The target was a bacterial Mut7-C RNAse domain-containing protein.

Target sequence: MVMKFICDDMLGKLARWLKIMGFDTYYEIDLPDNKLLKIALAEDRIILTRDSKIPKIRNAKNFVWIFSSDPLEQLKEVVQKLKLKIEPEKFFTRCLECNGVLEKTDKEKVKDKVWPYVYKTQENFVICPECKKVYWEGTHVGRMKKRLQEITHQIV

Starting minibinder: QEFPDVELNFYPGGEAVAAMMEEYGMTLEESIEYYRRALRRLYEELGIDDEELIEEILADYRALVEAQ

Backbone model:
Amino acid sequence: MVMKFICDDMLGKLARWLKIMGFDTYYEIDLPDNKLLKIALAEDRIILTRDSKIPKIRNAKNFVWIFSSDPLEQLKEVVQKLKLKIEPEKFFTRCLECNGVLEKTDKEKVKDKVWPYVYKTQENFVICPECKKVYWEGTHVGRMKKRLQEITHQIV
Amino acid sequence: QEFPDVELNFYPGGEAVAAMMEEYGMTLEESIEYYRRALRRLYEELGIDDEELIEEILADYRALVEAQ
């Protein structure tokens, strides 16, 4: 089962967490409630919200009411209520700027898109097909991934 | 000295900061401070307050640069 999310504007940090963990998550700052509801229905997204007015949607089984103001506690609420499977192999597989799934790209194609030192020292590149941002994994990414895995294991 | 924004996402990586250091003539200490601010901004976007992790990453960065 592939779950997709949409966050209200109060949940921007939660949305970034979900994207980092590889979940398809829509977030737009200052998105009006009527547009949020329209997108959620059209794209079959689970609504994550702290707004008490959103639960008035009849037949809306696709929402989670978030009580905490702390982003990590919010993530815990979502994981527990939806029984989400946190898969560390999916960390950093989505573009944080847009919602695109990052794709492998040939090193030669990015020569003019990264600094010469980065091009010289890195062999594996990924690119966002939506916004065309280029990413790579240095040794520091591994340390960050390990720490995030430890944090998310504490979320049960 | 003014430095352009590095991509402030989950992966600017120490290699990108080292490239900036060389390109824009930063001292090692200037590049470390730049990287610290970038990491803090990233973690604030996540709601994480973990200075120990940031300092571990900066120590790895320093070692990377000094080995060159």

All structures and binding effects described here were computed predictions, not measurements.

The first edit, E7L, replaced the binder's loop residue Glu7, which formed a salt bridge with the target's Lys133. The variant's predicted affinity was maintained, and the starting design remained the running best. Leu7 could not be placed reliably, so little could be inferred beyond a hint that the salt bridge was dispensable.

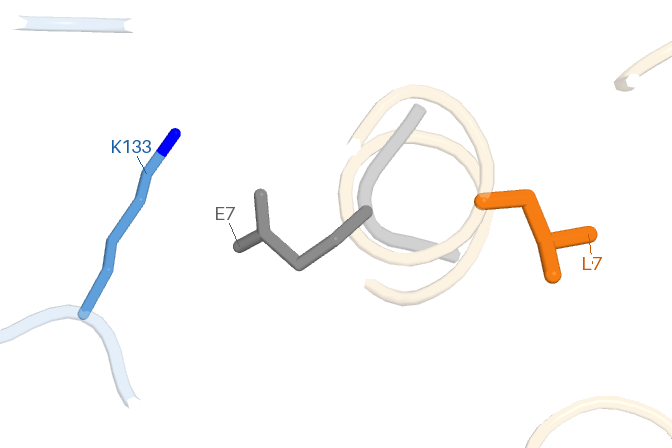
E7L overlaid on the earlier design's pose near target Lys133, with the old side chain in gray, the new one in orange and the target in blue. Throughout, dashed lines are the polar contacts of just the one model drawn; the discussion ignores those that don't recur across predictions.

P12Q and A16L came together. The binder's Pro12, in a loop, had no consistent target contact, while Ala16 in helix 1 rested against the target's Trp136. In the modelled complex, the variant bound more favorably than the running best, and both edits were kept. Gln12 hydrogen-bonded to the backbone of target Val134 and lay against Tyr135 and Trp136, whereas Leu16 only grazed Trp115 and Trp136. Binder Phe10 also traded target Tyr135 for Ile20 and Met144. The glutamine's contacts offered a plausible explanation, but neither edit was tested alone.

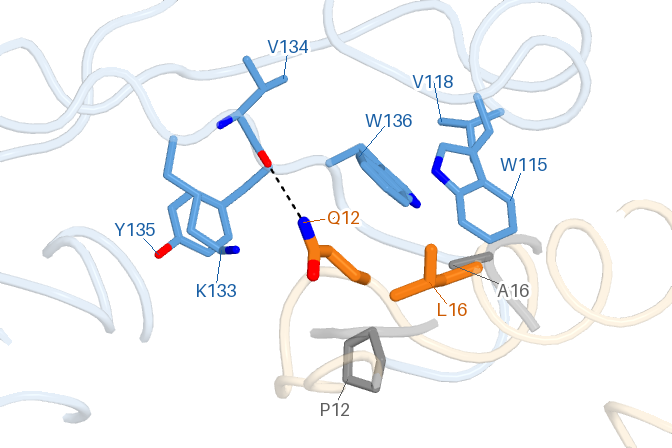
P12Q and A16L with target Trp115, Val118, Lys133, Val134, Tyr135 and Trp136.

E15N shortened and neutralized Glu15 in helix 1, which touched the target's Tyr117, Gln122 and Gly138 and hydrogen-bonded to the Thr139 backbone. The prediction for E15N was no real difference, so glutamate stayed. Asn15 hydrogen-bonded to target Thr121 and Gln122 instead, perhaps exchanging one polar arrangement for another of similar worth.

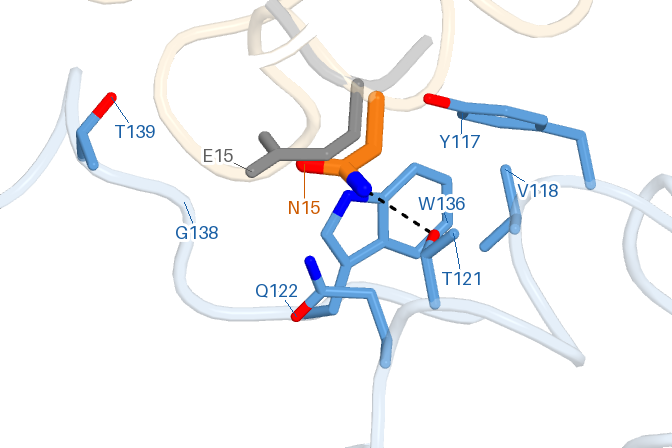
E15N among target residues including Tyr117, Thr121, Gln122 and Thr139.

A19V enlarged Ala19, which sat in helix 1 against the target's Trp115 and Tyr117. Versus the running best, A19V was predicted to bind about equally well and was set aside. Valine met the same rings, while binder Tyr24 lost contact with Trp115, possibly cancelling any benefit of the added nonpolar surface.

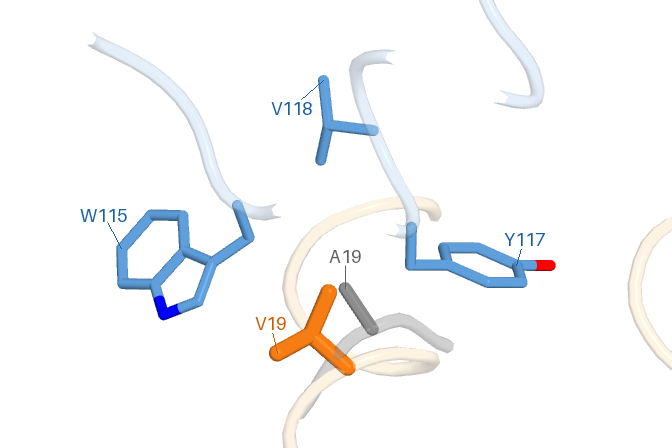
A19V beside target Trp115, Tyr117 and Val118.

Q12Y put an aromatic ring in place of loop residue Gln12, which contacted the target's Val134 backbone, Tyr135 and Trp136. Computed affinity was essentially unchanged, and glutamine was retained. Tyr12 preserved those contacts and reached target Lys133, but binder Asn9 lost its contact with Tyr135. The ring seemed to redistribute the packing without improving it.

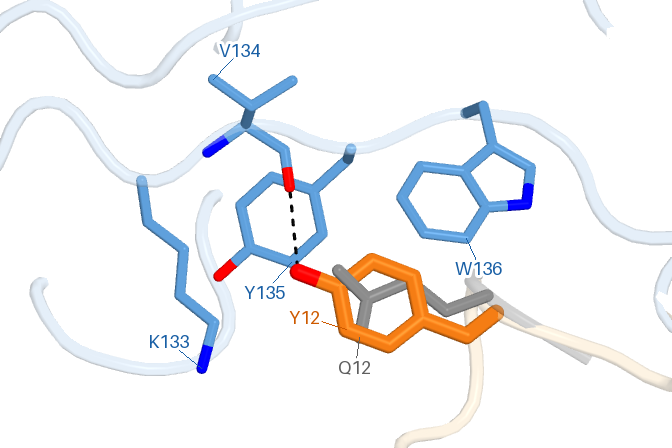
Q12Y alongside target Lys133, Val134, Tyr135 and Trp136.

In helix 3, E56D shortened Glu56, a salt-bridge partner of the target's Arg143. The modelled variant bound about as favorably as the running best and was not carried forward. Asp56 made the same bridge, suggesting that the long, flexible arginine could accommodate either acid.

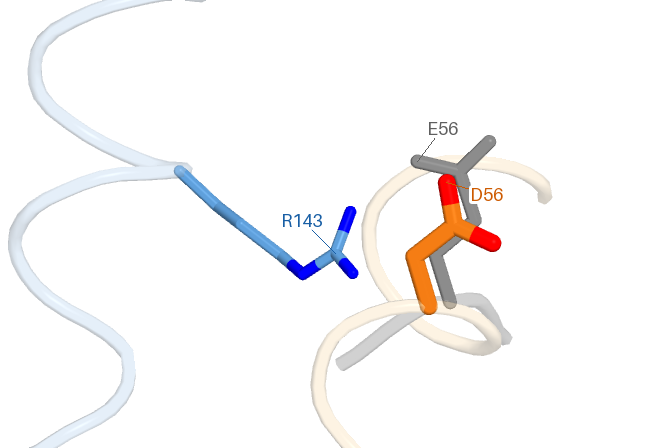
E56D opposite target Arg143.

F10Y added a hydroxyl to loop residue Phe10, which nestled against the target's Ile20, Phe92 and Met144. The computed verdict on F10Y was a tie, leaving phenylalanine in place. Tyr10 kept those partners, touched target Leu96 and made a backbone hydrogen bond to His140. The ring common to both residues probably mattered most on this hydrophobic patch.

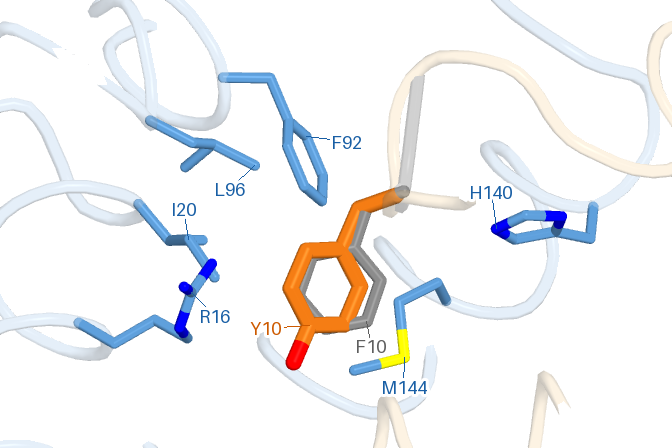
F10Y with target Arg16, Ile20, Phe92, Leu96, His140 and Met144.

A19S gave a hydroxyl to Ala19, the helix 1 residue against the target's Trp115 and Tyr117. Compared with the running best, A19S was expected to bind about equally well, and alanine stayed. Ser19 touched Trp115 and hydrogen-bonded to the backbone of target Tyr117 and Val118, but no longer packed against Tyr117. The new bonds may only have repaid that loss and the cost of stripping water from the hydroxyl.

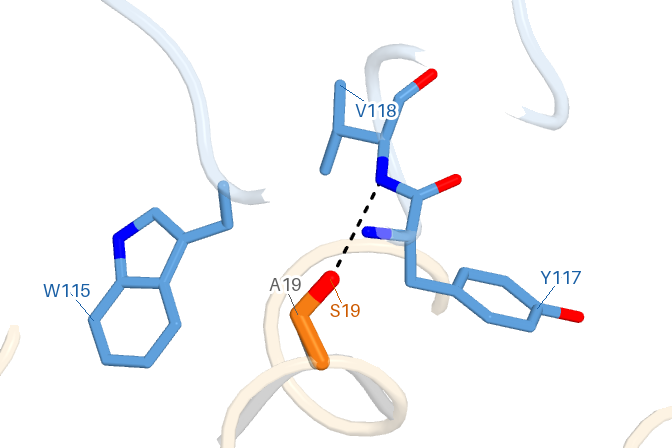
A19S near target Trp115, Tyr117 and Val118.

Y11F removed the hydroxyl from loop residue Tyr11, which hydrogen-bonded to the backbone of target Phe92 and lay among Phe92, Leu102 and Tyr135. The variant's predicted affinity held steady, and the edit was not adopted. Phe11 lost that bond but added contact with target Trp136 and a main-chain hydrogen bond with Gly138, which may have compensated.

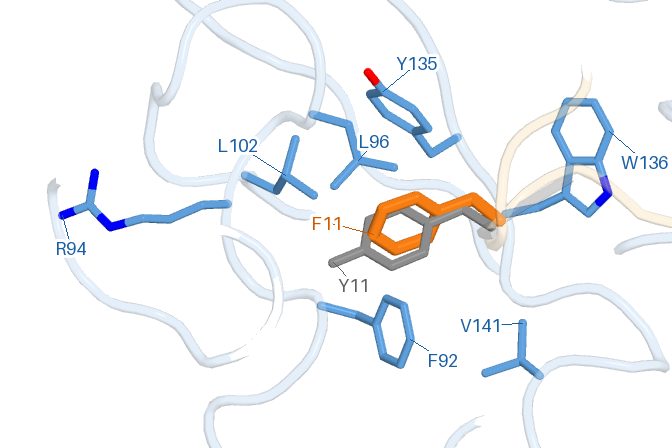
Y11F among target residues including Phe92, Leu102, Tyr135 and Trp136.

Y43F made the same chemical change in helix 2, where Tyr43 leaned on the target's Met144. In the computed complex, the variant bound more favorably and became the running best. Phe43 still met Met144. Elsewhere, binder Tyr35 reached target His140 and binder Leu46 reached target Leu148, while binder Ile48 left target Trp17. A fully nonpolar ring probably suited the methionine's surroundings better and let the helix settle differently.

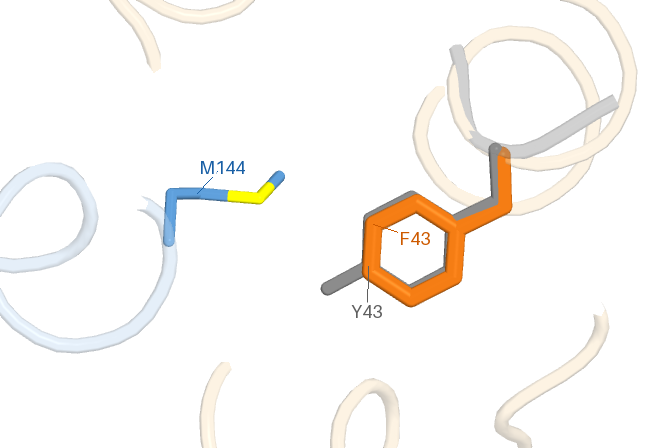
Y43F against target Met144.

E22Q removed the charge from Glu22 in helix 1, which only brushed the target's Tyr117. The prediction for E22Q was better binding, and the edit was carried forward. Gln22 rested more fully on Tyr117, perhaps because a neutral amide is easier to shield from water than a carboxylate. Binder Leu8 also gained contact with target His140, and binder Phe10 with target Leu96 and Leu148.

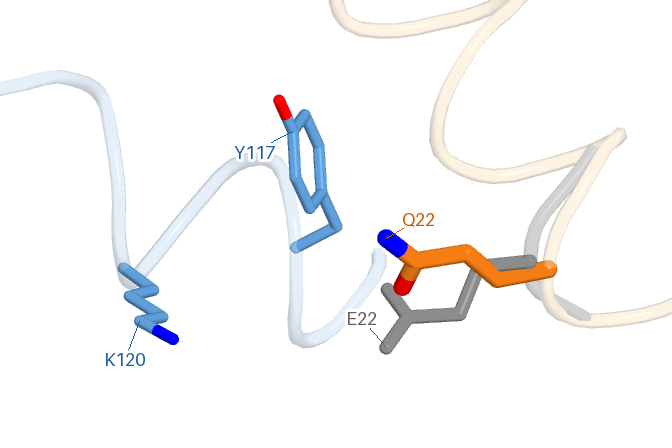
E22Q beside target Tyr117 and Lys120.

L8S swapped loop residue Leu8, now against the target's His140, for a small polar residue. Versus the running best, L8S was predicted to bind worse and was dropped. Ser8 merely skimmed target Glu97 and Lys133, and the salt bridge between binder Glu44 and target Lys13 disappeared. Serine presumably lacked the bulk to cover the histidine.

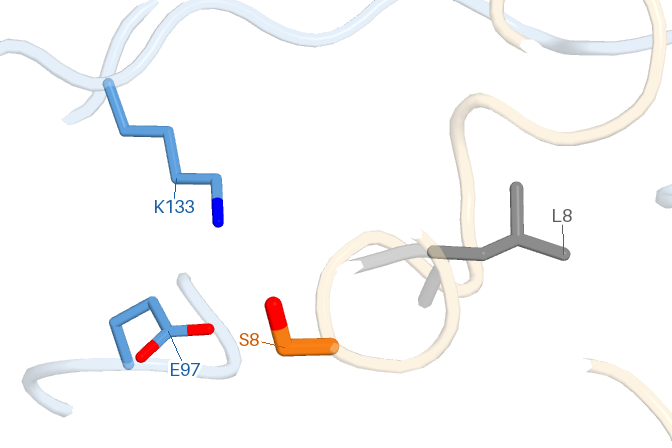
L8S near target Glu97 and Lys133, with the old binder superimposed on the new pose.

F10P and Y11L replaced the neighboring loop aromatics together. Phe10 had contacted the target's Ile20, Phe92, Leu96, Met144 and Leu148, and Tyr11 its Phe92, Leu96, Leu102, Tyr135 and Arg94 backbone. The variant's computed affinity decreased, and neither edit was kept. Pro10's packing shrank to Phe92 and Leu96, while Leu11 gave up Leu102 and Arg94 but found target Val141 and the Trp136 backbone. Poorer filling of the hydrophobic surface was a likely cause, though the edits' separate effects remained unknown.

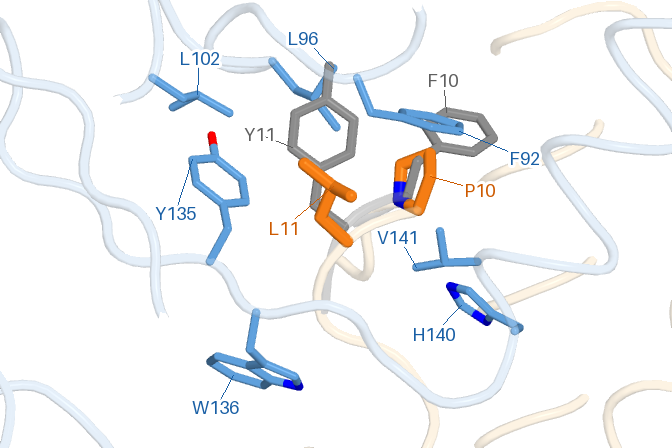
F10P and Y11L with target Phe92, Leu96, Leu102, Tyr135, Trp136, His140 and Val141.

E15D shortened Glu15 but kept its charge. This helix 1 glutamate lay against the target's Tyr117 and Gly138 and hydrogen-bonded to Gln122 and the Thr139 backbone. In the model, the variant bound less favorably than the running best and was discarded. Asp15 was left with a hydrogen bond to target Trp136. Length alone could not explain this, since the similarly short asparagine had been tolerated in an earlier background. More likely, a charge here needed enough reach to find its polar partners.

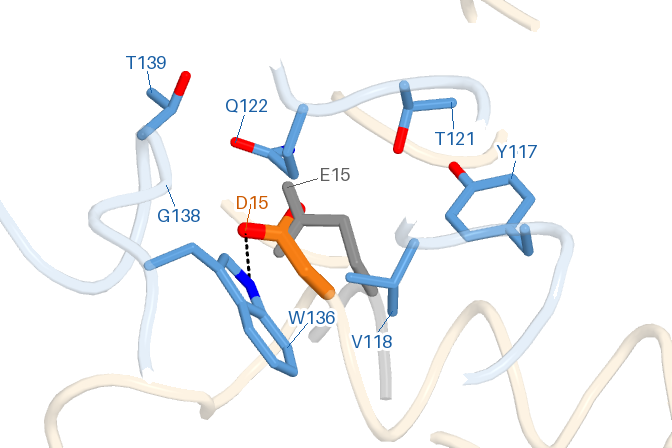
E15D among target residues including Tyr117, Gln122, Trp136 and Thr139.

N9D introduced a charge at loop residue Asn9, which touched the target's Leu96 and Tyr135 and made a backbone hydrogen bond to His140. The computed verdict on N9D was an improvement, making it the running best. Asp9 kept those contacts and formed salt bridges with target Arg16 and Lys133, and binder Glu7 regained its bridge to Lys133. These attractions apparently outweighed the repulsion from the target's nearby Glu97.

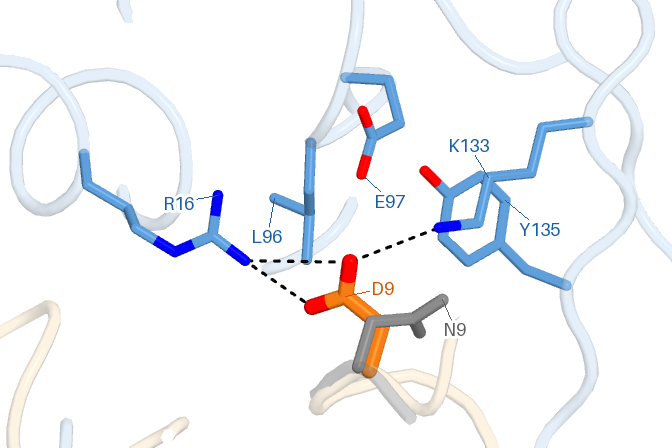
N9D with target Arg16, Leu96, Glu97, Lys133 and Tyr135.

Y11F was then tried in this new background, where binder Tyr11 contacted the target's Phe92, Leu102, Val126, Tyr135, Trp136, Glu137 and Val141. Against the running best, Y11F was predicted to bind worse, so tyrosine stayed. Phe11 kept a main-chain hydrogen bond with Trp136 but lost the packing against Val126, Trp136 and Glu137, and binder Glu15 also let go of Trp136. The hydroxyl, dispensable earlier, now seemed to help seat the ring.

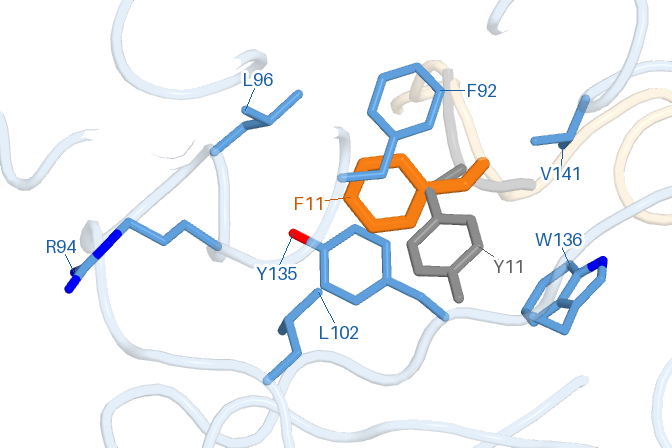
Y11F in the Asp9 background, with target residues including Phe92, Leu102, Tyr135, Trp136 and Val141.

A19S also came up again, with binder Ala19 still against the target's Trp115 and Tyr117. This time the variant's predicted affinity increased, and serine was carried forward. Ser19 hydrogen-bonded to the Tyr117 backbone while staying packed against both aromatic residues, and binder Glu15 gained contact with target Val118. Adding the bond without surrendering the packing probably distinguished this result from the earlier one.

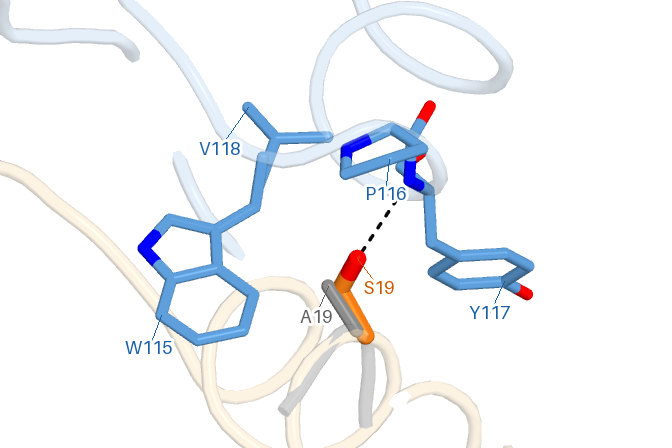
A19S in the later background, beside target Trp115, Pro116, Tyr117 and Val118.

G13N added a side chain to loop residue Gly13, which lightly touched the target's Trp136, Gly138, Thr139 and His140. In the modelled complex, the variant bound far less favorably than the running best and was rejected. Asn13 found no lasting partner, and the binder lost contacts from Val6 to target Trp115, Leu8 to His140 and Asp9 to Arg16. Glycine's small size or backbone freedom was probably needed for the whole loop to fit.

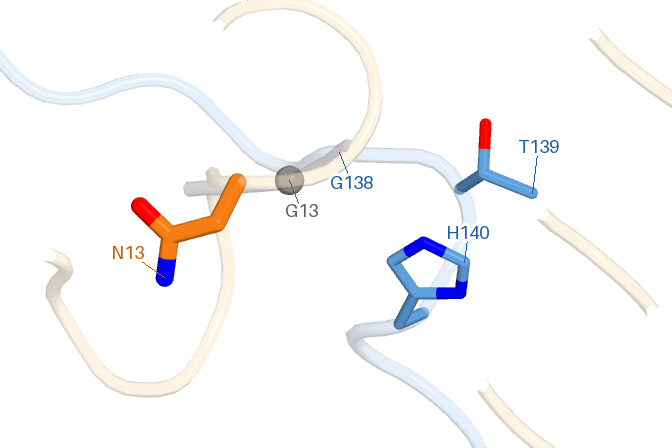
G13N next to target Gly138, Thr139 and His140.

L42K put a positive charge in helix 2, where Leu42 made only glancing contact with the target's Arg16 and Met144. The prediction for L42K was much worse binding, and leucine was retained. Lys42 sat close to Arg16, which lost its salt bridge with binder Asp9, and binder Tyr11 lost packing against target Val126 and Trp136. Charge repulsion plausibly disturbed the interface well beyond the edited position.

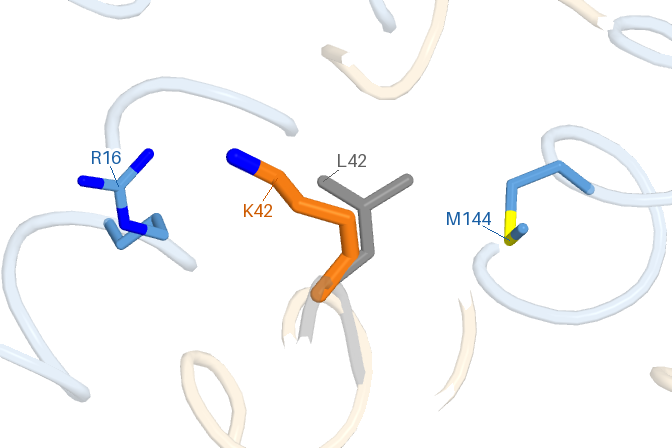
L42K near target Arg16 and Met144.

The best design overall carried P12Q, A16L, Y43F, E22Q, N9D and A19S. It was predicted to bind far better than the starting design, and its interface was modelled with confidence.

Final sequence: QEFPDVELDFYQGGELVASMMQEYGMTLEESIEYYRRALRRLFEELGIDDEELIEEILADYRALVEAQ

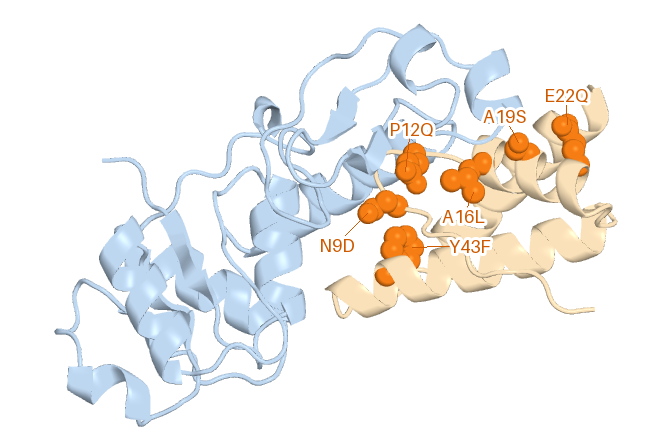
The final complex, with the target in pale blue, the binder in pale orange and the side chains that differ from the start as orange spheres.

Taken together, the predictions favored a binder loop that laid large rings on the target's hydrophobic surface. Position 10 suited phenylalanine or tyrosine against target Ile20, Phe92, Leu96 and Met144, and position 11 came to prefer tyrosine against target Leu102, Tyr135 and Trp136. Around them, the models favored leucine at 8 against target His140, aspartate at 9 between target Arg16 and Lys133, and glycine at 13. Either glutamine or tyrosine at 12 could reach the target's Val134 backbone.

In helix 1, the favored set was glutamate at 15, with asparagine tolerated when tested, a small hydrogen-bonding serine at 19 and neutral glutamine at 22, all near target Tyr117. Helix 2 supplied nonpolar contacts, with phenylalanine preferred at 43 against target Met144 and the unedited Leu46 against target Trp17 and Ile20. Helix 3 faced target Arg143 with acidic residues, and either acid served at 56.

The predictions argued most strongly against replacing the binder's Gly13 with asparagine or placing lysine at 42, beside target Arg16. They also disfavored serine at 8, aspartate at 15 and removing both loop rings at once. The preferences for hydroxyls at 11 and 19 emerged only after other edits had accumulated, so a tie in one background did not settle a position's needs in the next.